Side-chain replacements in a minibinder against a deazaflavin-dependent oxidoreductase

The target was a nitroreductase family deazaflavin-dependent oxidoreductase from the Terrabacteria group.

Target sequence: MPGDASDLGALAGVAIVRLTTIGRRTRRPRTVELWFAYHEGHIYLLGHPESNWVKNVSANPRVTLEMDDVTFEGAARLADSKRTQVYTLFQRKYGADQVSYWYGGEGAQRLAIEIVLQLAAH

Starting 91-residue binder: SEEEEIERLLREAKRSKNPGKFMELLMMFIFRLERRAKRKRRRGGGRRRRFFERLEREIRRTRRKISKNMDVRLARRSLSELERLEREVRR

Here is the predicted structure of the unmutated complex.
Amino acid sequence: MPGDASDLGALAGVAIVRLTTIGRRTRRPRTVELWFAYHEGHIYLLGHPESNWVKNVSANPRVTLEMDDVTFEGAARLADSKRTQVYTLFQRKYGADQVSYWYGGEGAQRLAIEIVLQLAAH
Amino acid sequence: SEEEEIERLLREAKRSKNPGKFMELLMMFIFRLERRAKRKRRRGGGRRRRFFERLEREIRRTRRKISKNMDVRLARRSLSELERLEREVRR
Repeated sequence: MPGDASDLGALAGVAIVRLTTIGRRTRRPRTVELWFAYHEGHIYLLGHPESNWVKNVSANPRVTLEMDDVTFEGAARLADSKRTQVYTLFQRKYGADQVSYWYGGEGAQRLAIEIVLQLAAH
Repeated sequence: SEEEEIERLLREAKRSKNPGKFMELLMMFIFRLERRAKRKRRRGGGRRRRFFERLEREIRRTRRKISKNMDVRLARRSLSELERLEREVRR
């Protein structure tokens, strides 16, 4: 089902988003399941710099997001200036121990990616 | 018990056909399994401590492989190893 603005607040508590990106070289869709945070109209993701999905959105920012049965189209952009804020959002949603476990670690920090959603008119 | 809850998480993840639900359950399972192994390592001595140290390292290695891309296919291929680790942590 296509999503609109009224769905986002209700979906903020969903644990996993399905993110579909376009493969940089293959031009085929690639889907991963990620934690996410919702804040002030945007979706935020944390990604490993070497991950395929991060490389894909760097080459083609168009993405599809699915939360439960609701689908959104959007565009990804780097939100490095918001990285600390995004980690805080994740910690509040998933717990600091879990965030440290899955996204923490010395040596490599995750990139903060902001998804600007294309929302249906209500 | 905590060990029964951890086993239940794995069982529910294995039954899940939905990739998002599978990953949600599996991530919680791995987190709790490593935490349980860590507690047992801290409370044990000698050979038991080394046993749980090895289990922690194996769980952490699997977590790191999965977390790089959050790849459902790799996570599903890791289920046999994770089942063995769950059984060993209960020892």

All structures and binding outcomes here were predicted by computer, and none was measured.

1. The first step combined E34D, I66L and S67N in the binder. E34 had hydrogen-bonded to target Y101, I66 had grazed target W102, and S67 had touched W102 and bonded to target R110. Together, the replacements were expected to leave affinity about the same. D34 kept the Y101 bond, L66 packed against W102, and N67 bonded to the W102 backbone while losing R110. Gains and losses may have cancelled, and the starting sequence remained the working design.

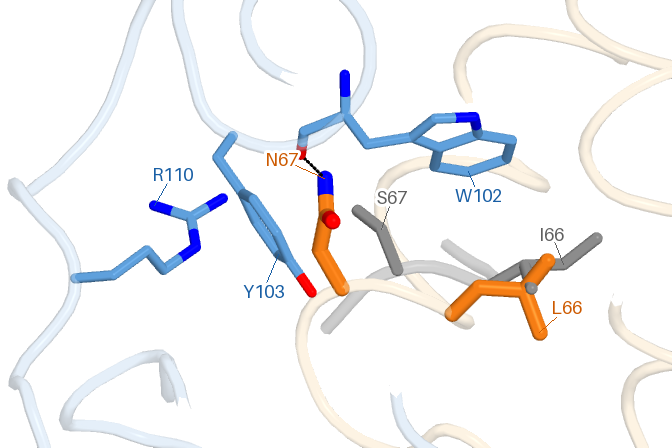
S67N and I66L near target W102, Y103 and R110, with old side chains in gray, new ones in orange and target residues in blue. Only one of the repeated predictions is pictured each time, with dashes for its possible hydrogen bonds; some don't hold up in repeat predictions, and the text doesn't count them.

2. E24D shortened a glutamate in the binder's second helix that had rested against target A15. With this replacement, the target was predicted to be held far more weakly. D24 only brushed A15 and W35. Since the charge was unchanged, lost reach or aspartate's poorer fit in a helix was the likelier cause.

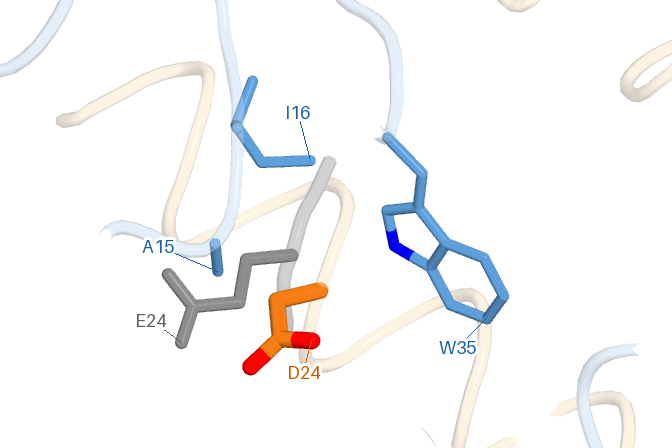
E24D beside target A15, I16 and W35.

3. M70Y changed a residue in the loop between the binder's third and fourth helices, where methionine had touched target L34. The binder was now predicted to bind more readily, and this became the working design. Y70 reached target W102 and Y103 as well as L34, and its backbone hydrogen-bonded to that of target E33. The wider aromatic contact, the backbone pairing or both probably outweighed the loss of binder S67's bond to target R110.

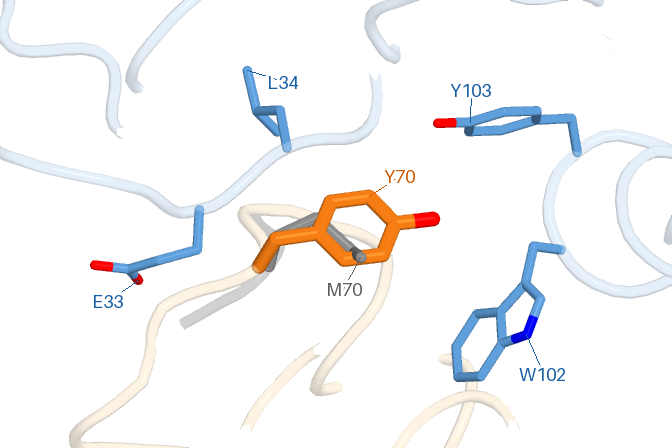
M70Y with target E33, L34, W102 and Y103.

4. Y70I put isoleucine in place of that tyrosine, which had lain against target L34, W102 and Y103. The prediction was a much worse binder, with no reliable placement on the target. Being hydrophobic was evidently not enough. Isoleucine branches right beside the backbone, which may have hindered the loop's pairing with target E33.

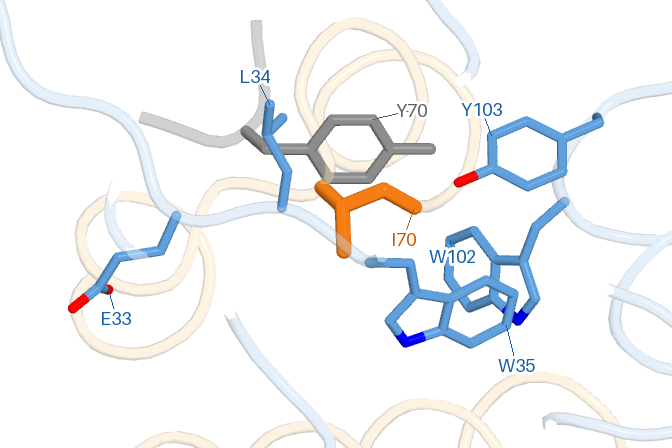
Y70I with target E33, L34, W35, W102 and Y103.

5. F31Q replaced a second-helix phenylalanine that had lain across D97, Q98 and Y101 on a target helix. Modeling suggested that the binder lost a great deal of affinity. Q31 hydrogen-bonded to Q98 and still touched Y101, but the D97 contact disappeared, as did binder Y70's backbone bond to target E33. A polar bond was apparently a poor trade for a broad, flat ring.

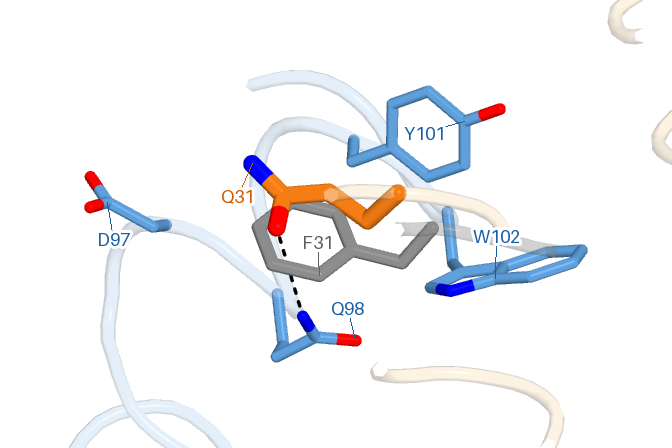
F31Q against target D97, Q98, Y101 and W102.

6. P19D, E34V and R63Q went in together. Binder P19 had touched target E33, while E34 and R63 had both hydrogen-bonded to target Y101, R63 through that residue's backbone. Engagement was predicted to be severely impaired, and no dependable complex emerged. Valine could not supply E34's bond, glutamine lacked arginine's reach, and aspartate may have repelled E33, but their effects could not be separated.

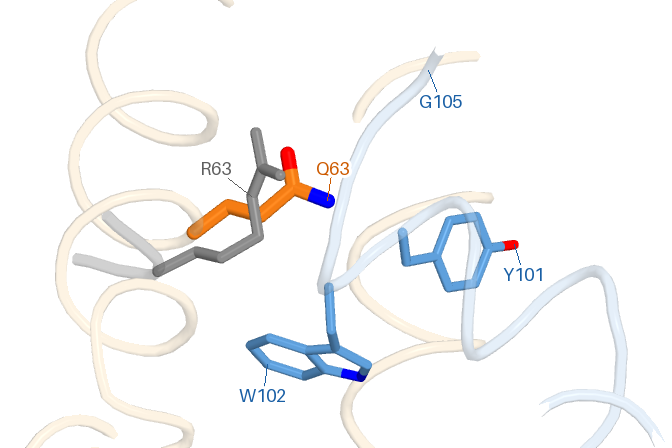
R63Q near target Y101, W102 and G105.

7. G20I added a side chain early in the binder's second helix, where glycine had barely reached target I16 and E33. It was expected to lower affinity sharply. I20 did pack against target I16 and R18, so the contacts alone did not explain the loss. A bulky, branched residue may have kept the helix from settling close to the target.

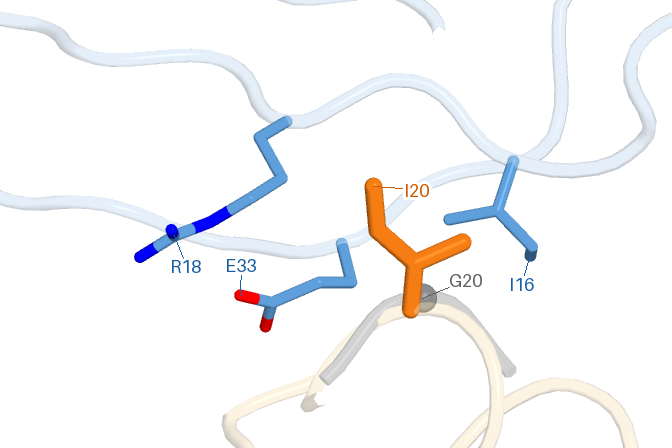
G20I facing target I16, R18 and E33.

8. This step combined M23L, E24M and R63L. Binder M23 had leaned on target E33, E24 on A15, and R63 on Y101 and W102. The predicted hold on the target was far weaker, and the binder could not be placed with confidence. Leucine could not make R63's hydrogen bond, though either second-helix replacement might also have contributed.

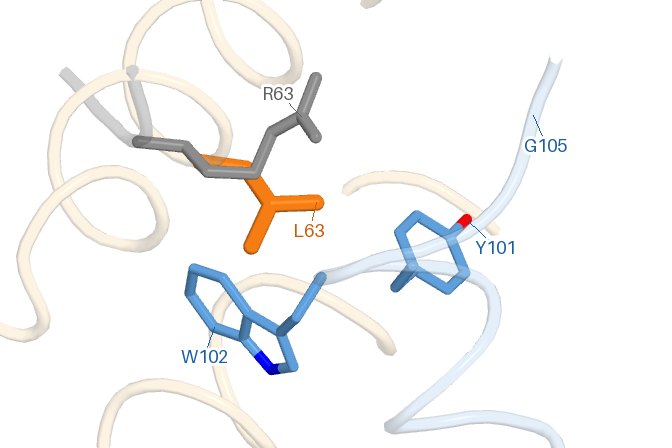
R63L near target Y101, W102 and G105.

9. Next came G20S, M28F and R63V. Binder G20 had skimmed target I16 and E33, M28 had touched Q98, and R63 had bonded to the Y101 backbone. The variant was predicted to bind much less readily. S20 only grazed target A15, F28 found no stable partner, and V63 touched Y101 without the bond. Binder P19, M23 and E24 also lost contacts, suggesting that the start of their helix had loosened.

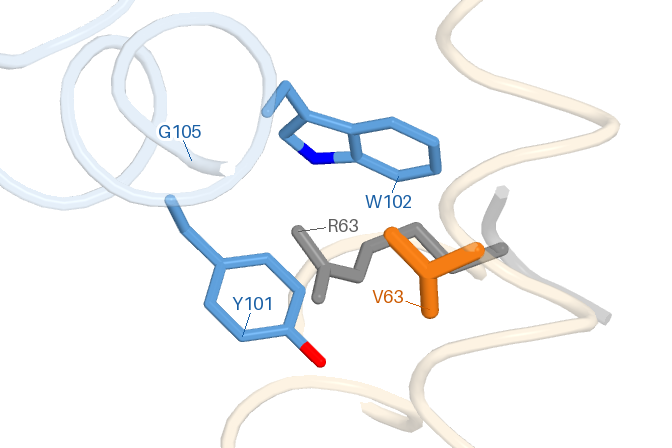
R63V near target Y101, W102 and G105.

10. E24D was tried again, now with Y70 in the working design, shortening the binder glutamate that touched target A15. The computed verdict was a far worse binder, this time without a trustworthy pose. The agreement with step 2 suggested that keeping the negative charge was insufficient here.

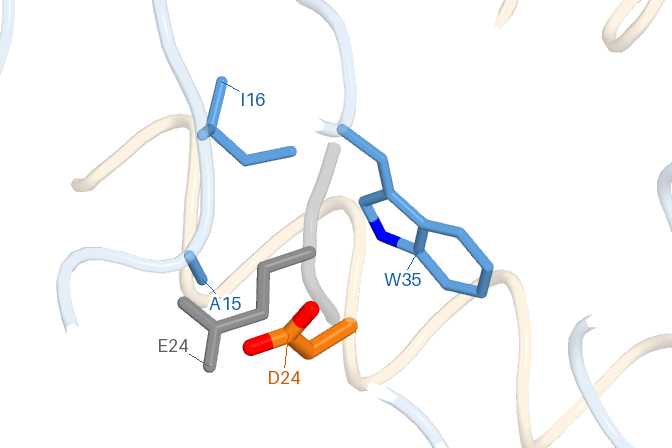
E24D with target A15, I16 and W35.

11. I30F enlarged a second-helix residue that had packed against target Y101 and W102, with its backbone bonded to Y101. In the model, the binder lost much of its affinity. Yet F30 kept those contacts, and binder M27 and I66 gained contacts with W102. The contacts offered no explanation, although the rigid ring may have fitted awkwardly between the two helices and the target.

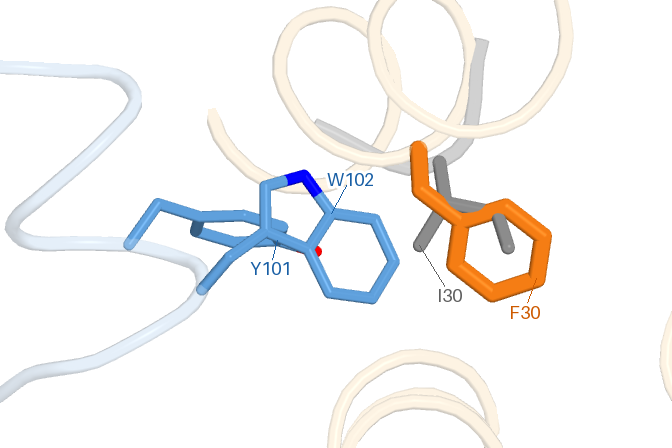
I30F against target Y101 and W102.

12. E24S put a small, neutral side chain where the binder's glutamate had met target A15. Predicted engagement was badly impaired, with no convincing bound arrangement. Serine, like aspartate, is short and favors helices less than glutamate does, so reach or helix stability could account for both results.

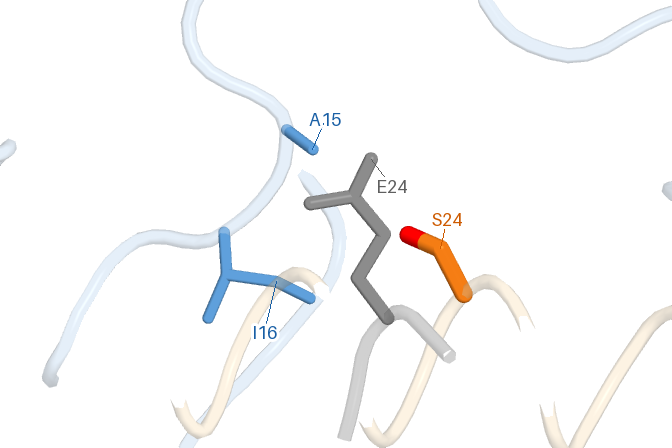
E24S beside target A15 and I16.

13. I30V, R63G and K68Q were combined. Binder I30 and R63 had both pressed against target Y101 and W102, and K68 had touched target E50. The set was expected to lower affinity greatly, and it gave no reliable pose. Trimming two side chains probably stripped packing from the aromatic pair, while glycine could have weakened the third helix and glutamine removed a positive charge near E50.

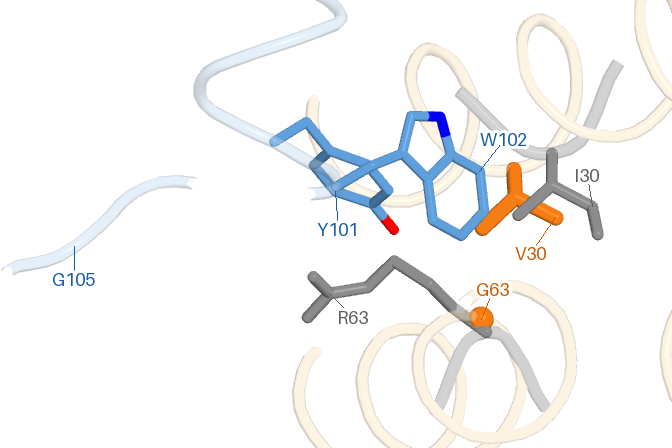
I30V and R63G near target Y101, W102 and G105.

14. N69E changed the end of the binder's third helix, where asparagine had touched target S51 and N52 and bonded to the N52 backbone. The target was predicted to be held more tightly, so E69 joined Y70 in the working design. Glutamate bonded to the backbones of both N52 and W53 and touched target V32. Those two residues begin a target helix, where exposed backbone NH groups suit a carboxylate, a plausible reason for the gain.

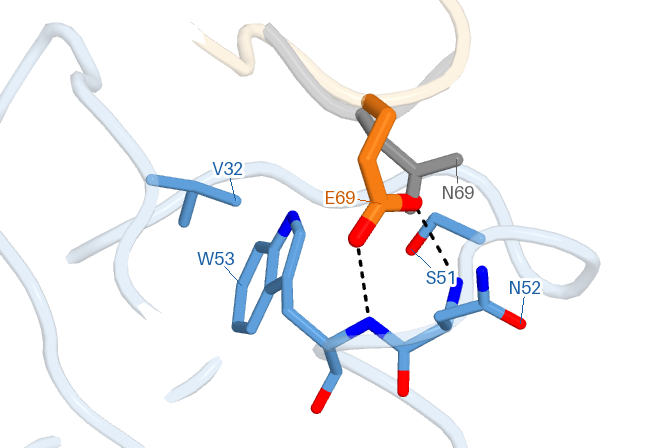
N69E with target V32, S51, N52 and W53.

15. G20T, E34M and D71N followed. Binder G20 had lain lightly against target I16 and E33, E34 had bonded to Y101, and loop residue D71 had sat near the like charge of E33. Binding was predicted to become much less favorable. The binder shifted: N71 touched target V32 and bonded to the E33 backbone, but T20 made only glancing contacts and M34 had no steady ones. Any relief of repulsion was probably outweighed by the lost Y101 bond or the branched residue at 20.

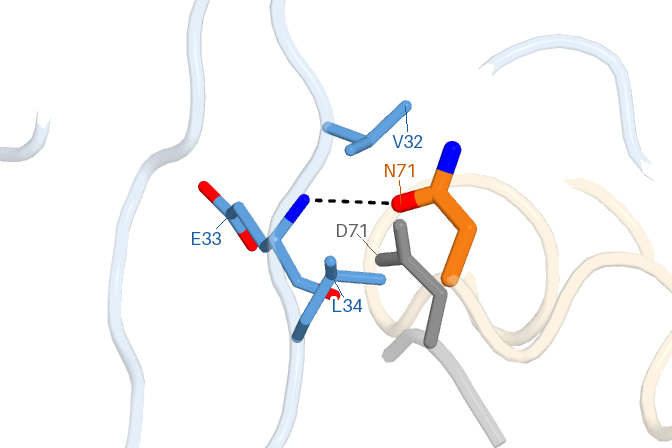
D71N near target V32, E33 and L34, with the old binder laid onto the new pose.

16. This step combined G20S, Y70G and V72S. Binder G20 had scarcely touched target I16 and E33, Y70 had covered L34, W102 and Y103, and V72 in the fourth helix had packed on E33 and bonded to it through its backbone. The prediction was a better binder, and all three entered the working design. S20 packed against I16, G70 kept the backbone pairing with E33, and S72 added a side-chain bond to E33. Binder S67 gained bonds to target W102 and R110, though E69 lost V32 and W53. No single replacement could be credited, but the ring at 70 was dispensable in this setting, perhaps because glycine let the loop settle closer.

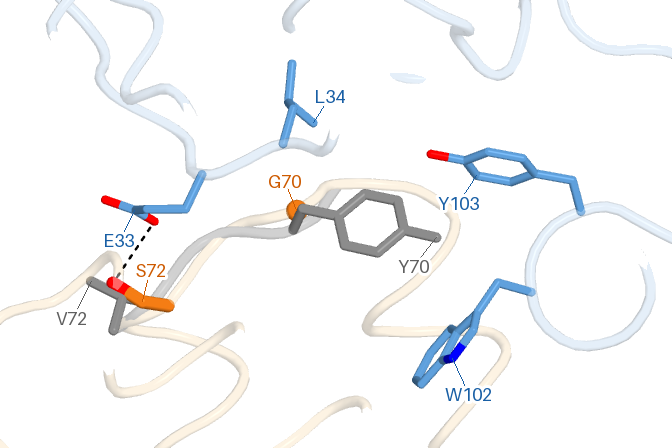
Y70G and V72S with target E33, L34, W102 and Y103.

17. R63I, K68G and R73W were made together. Binder R63 had bonded to the target Y101 backbone, K68 had lain along target H48, E50 and S51, and R73 had sat near the like charge of target R30. Modeling suggested a large loss of affinity, with no credible pose. Removing the R63 bond and the K68 packing may have cost too much, or tryptophan may have been too bulky.

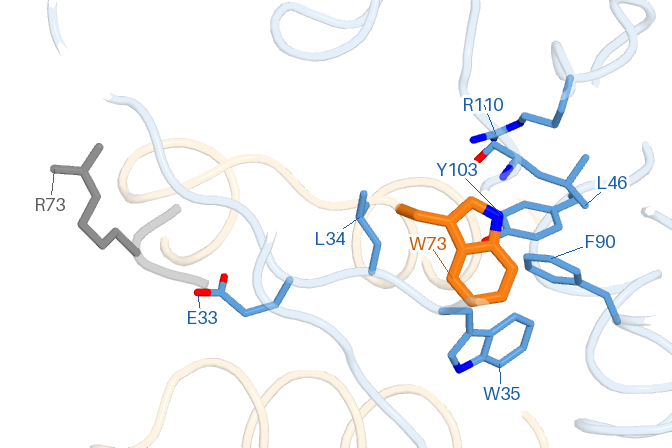
R73W near target E33, L34, W35, Y103 and R110, with the variant laid onto the earlier design's pose.

The best design came from step 16 and differed from the start by G20S, N69E, M70G and V72S. It was predicted to bind far better than the starting binder, with a confidently modeled interface.

Final sequence: SEEEEIERLLREAKRSKNPSKFMELLMMFIFRLERRAKRKRRRGGGRRRRFFERLEREIRRTRRKISKEGDSRLARRSLSELERLEREVRR

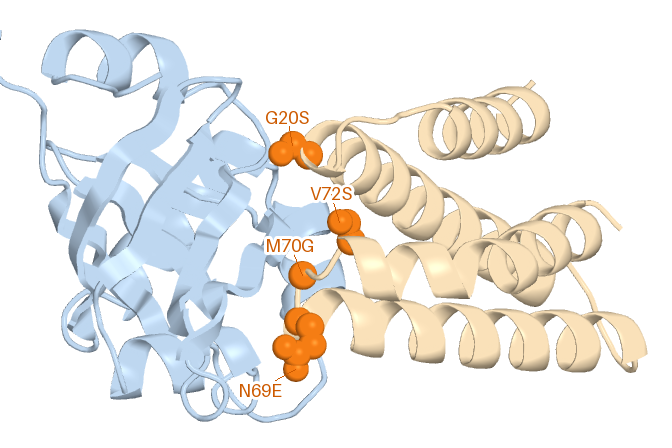
The final complex, with the target in pale blue, the binder in pale orange and side chains that differ from the start as orange spheres.

The predictions favored a binder that surrounded target Y101 and W102 with M27, I30, F31, I66 and S67, while E34 and R63 hydrogen-bonded to Y101. Isoleucine was preferred to phenylalanine at binder position 30, and a ring to a polar amide at 31. Position 34 appeared to want an acid, with aspartate tolerated in one combination. Every variant lacking R63 fared much worse, though all carried other replacements.

Near target A15 and I16, the predictions favored glutamate at binder position 24 and glycine or serine at 20. At the start of the target helix at N52, they favored glutamate at 69. Around target E33, they favored a loop able to pair backbone to backbone, with tyrosine at 70, or glycine there alongside serines at 20 and 72. They argued against branching next to the backbone at 20 or 70, shortening E24, and assuming that extra contacts meant a better fit.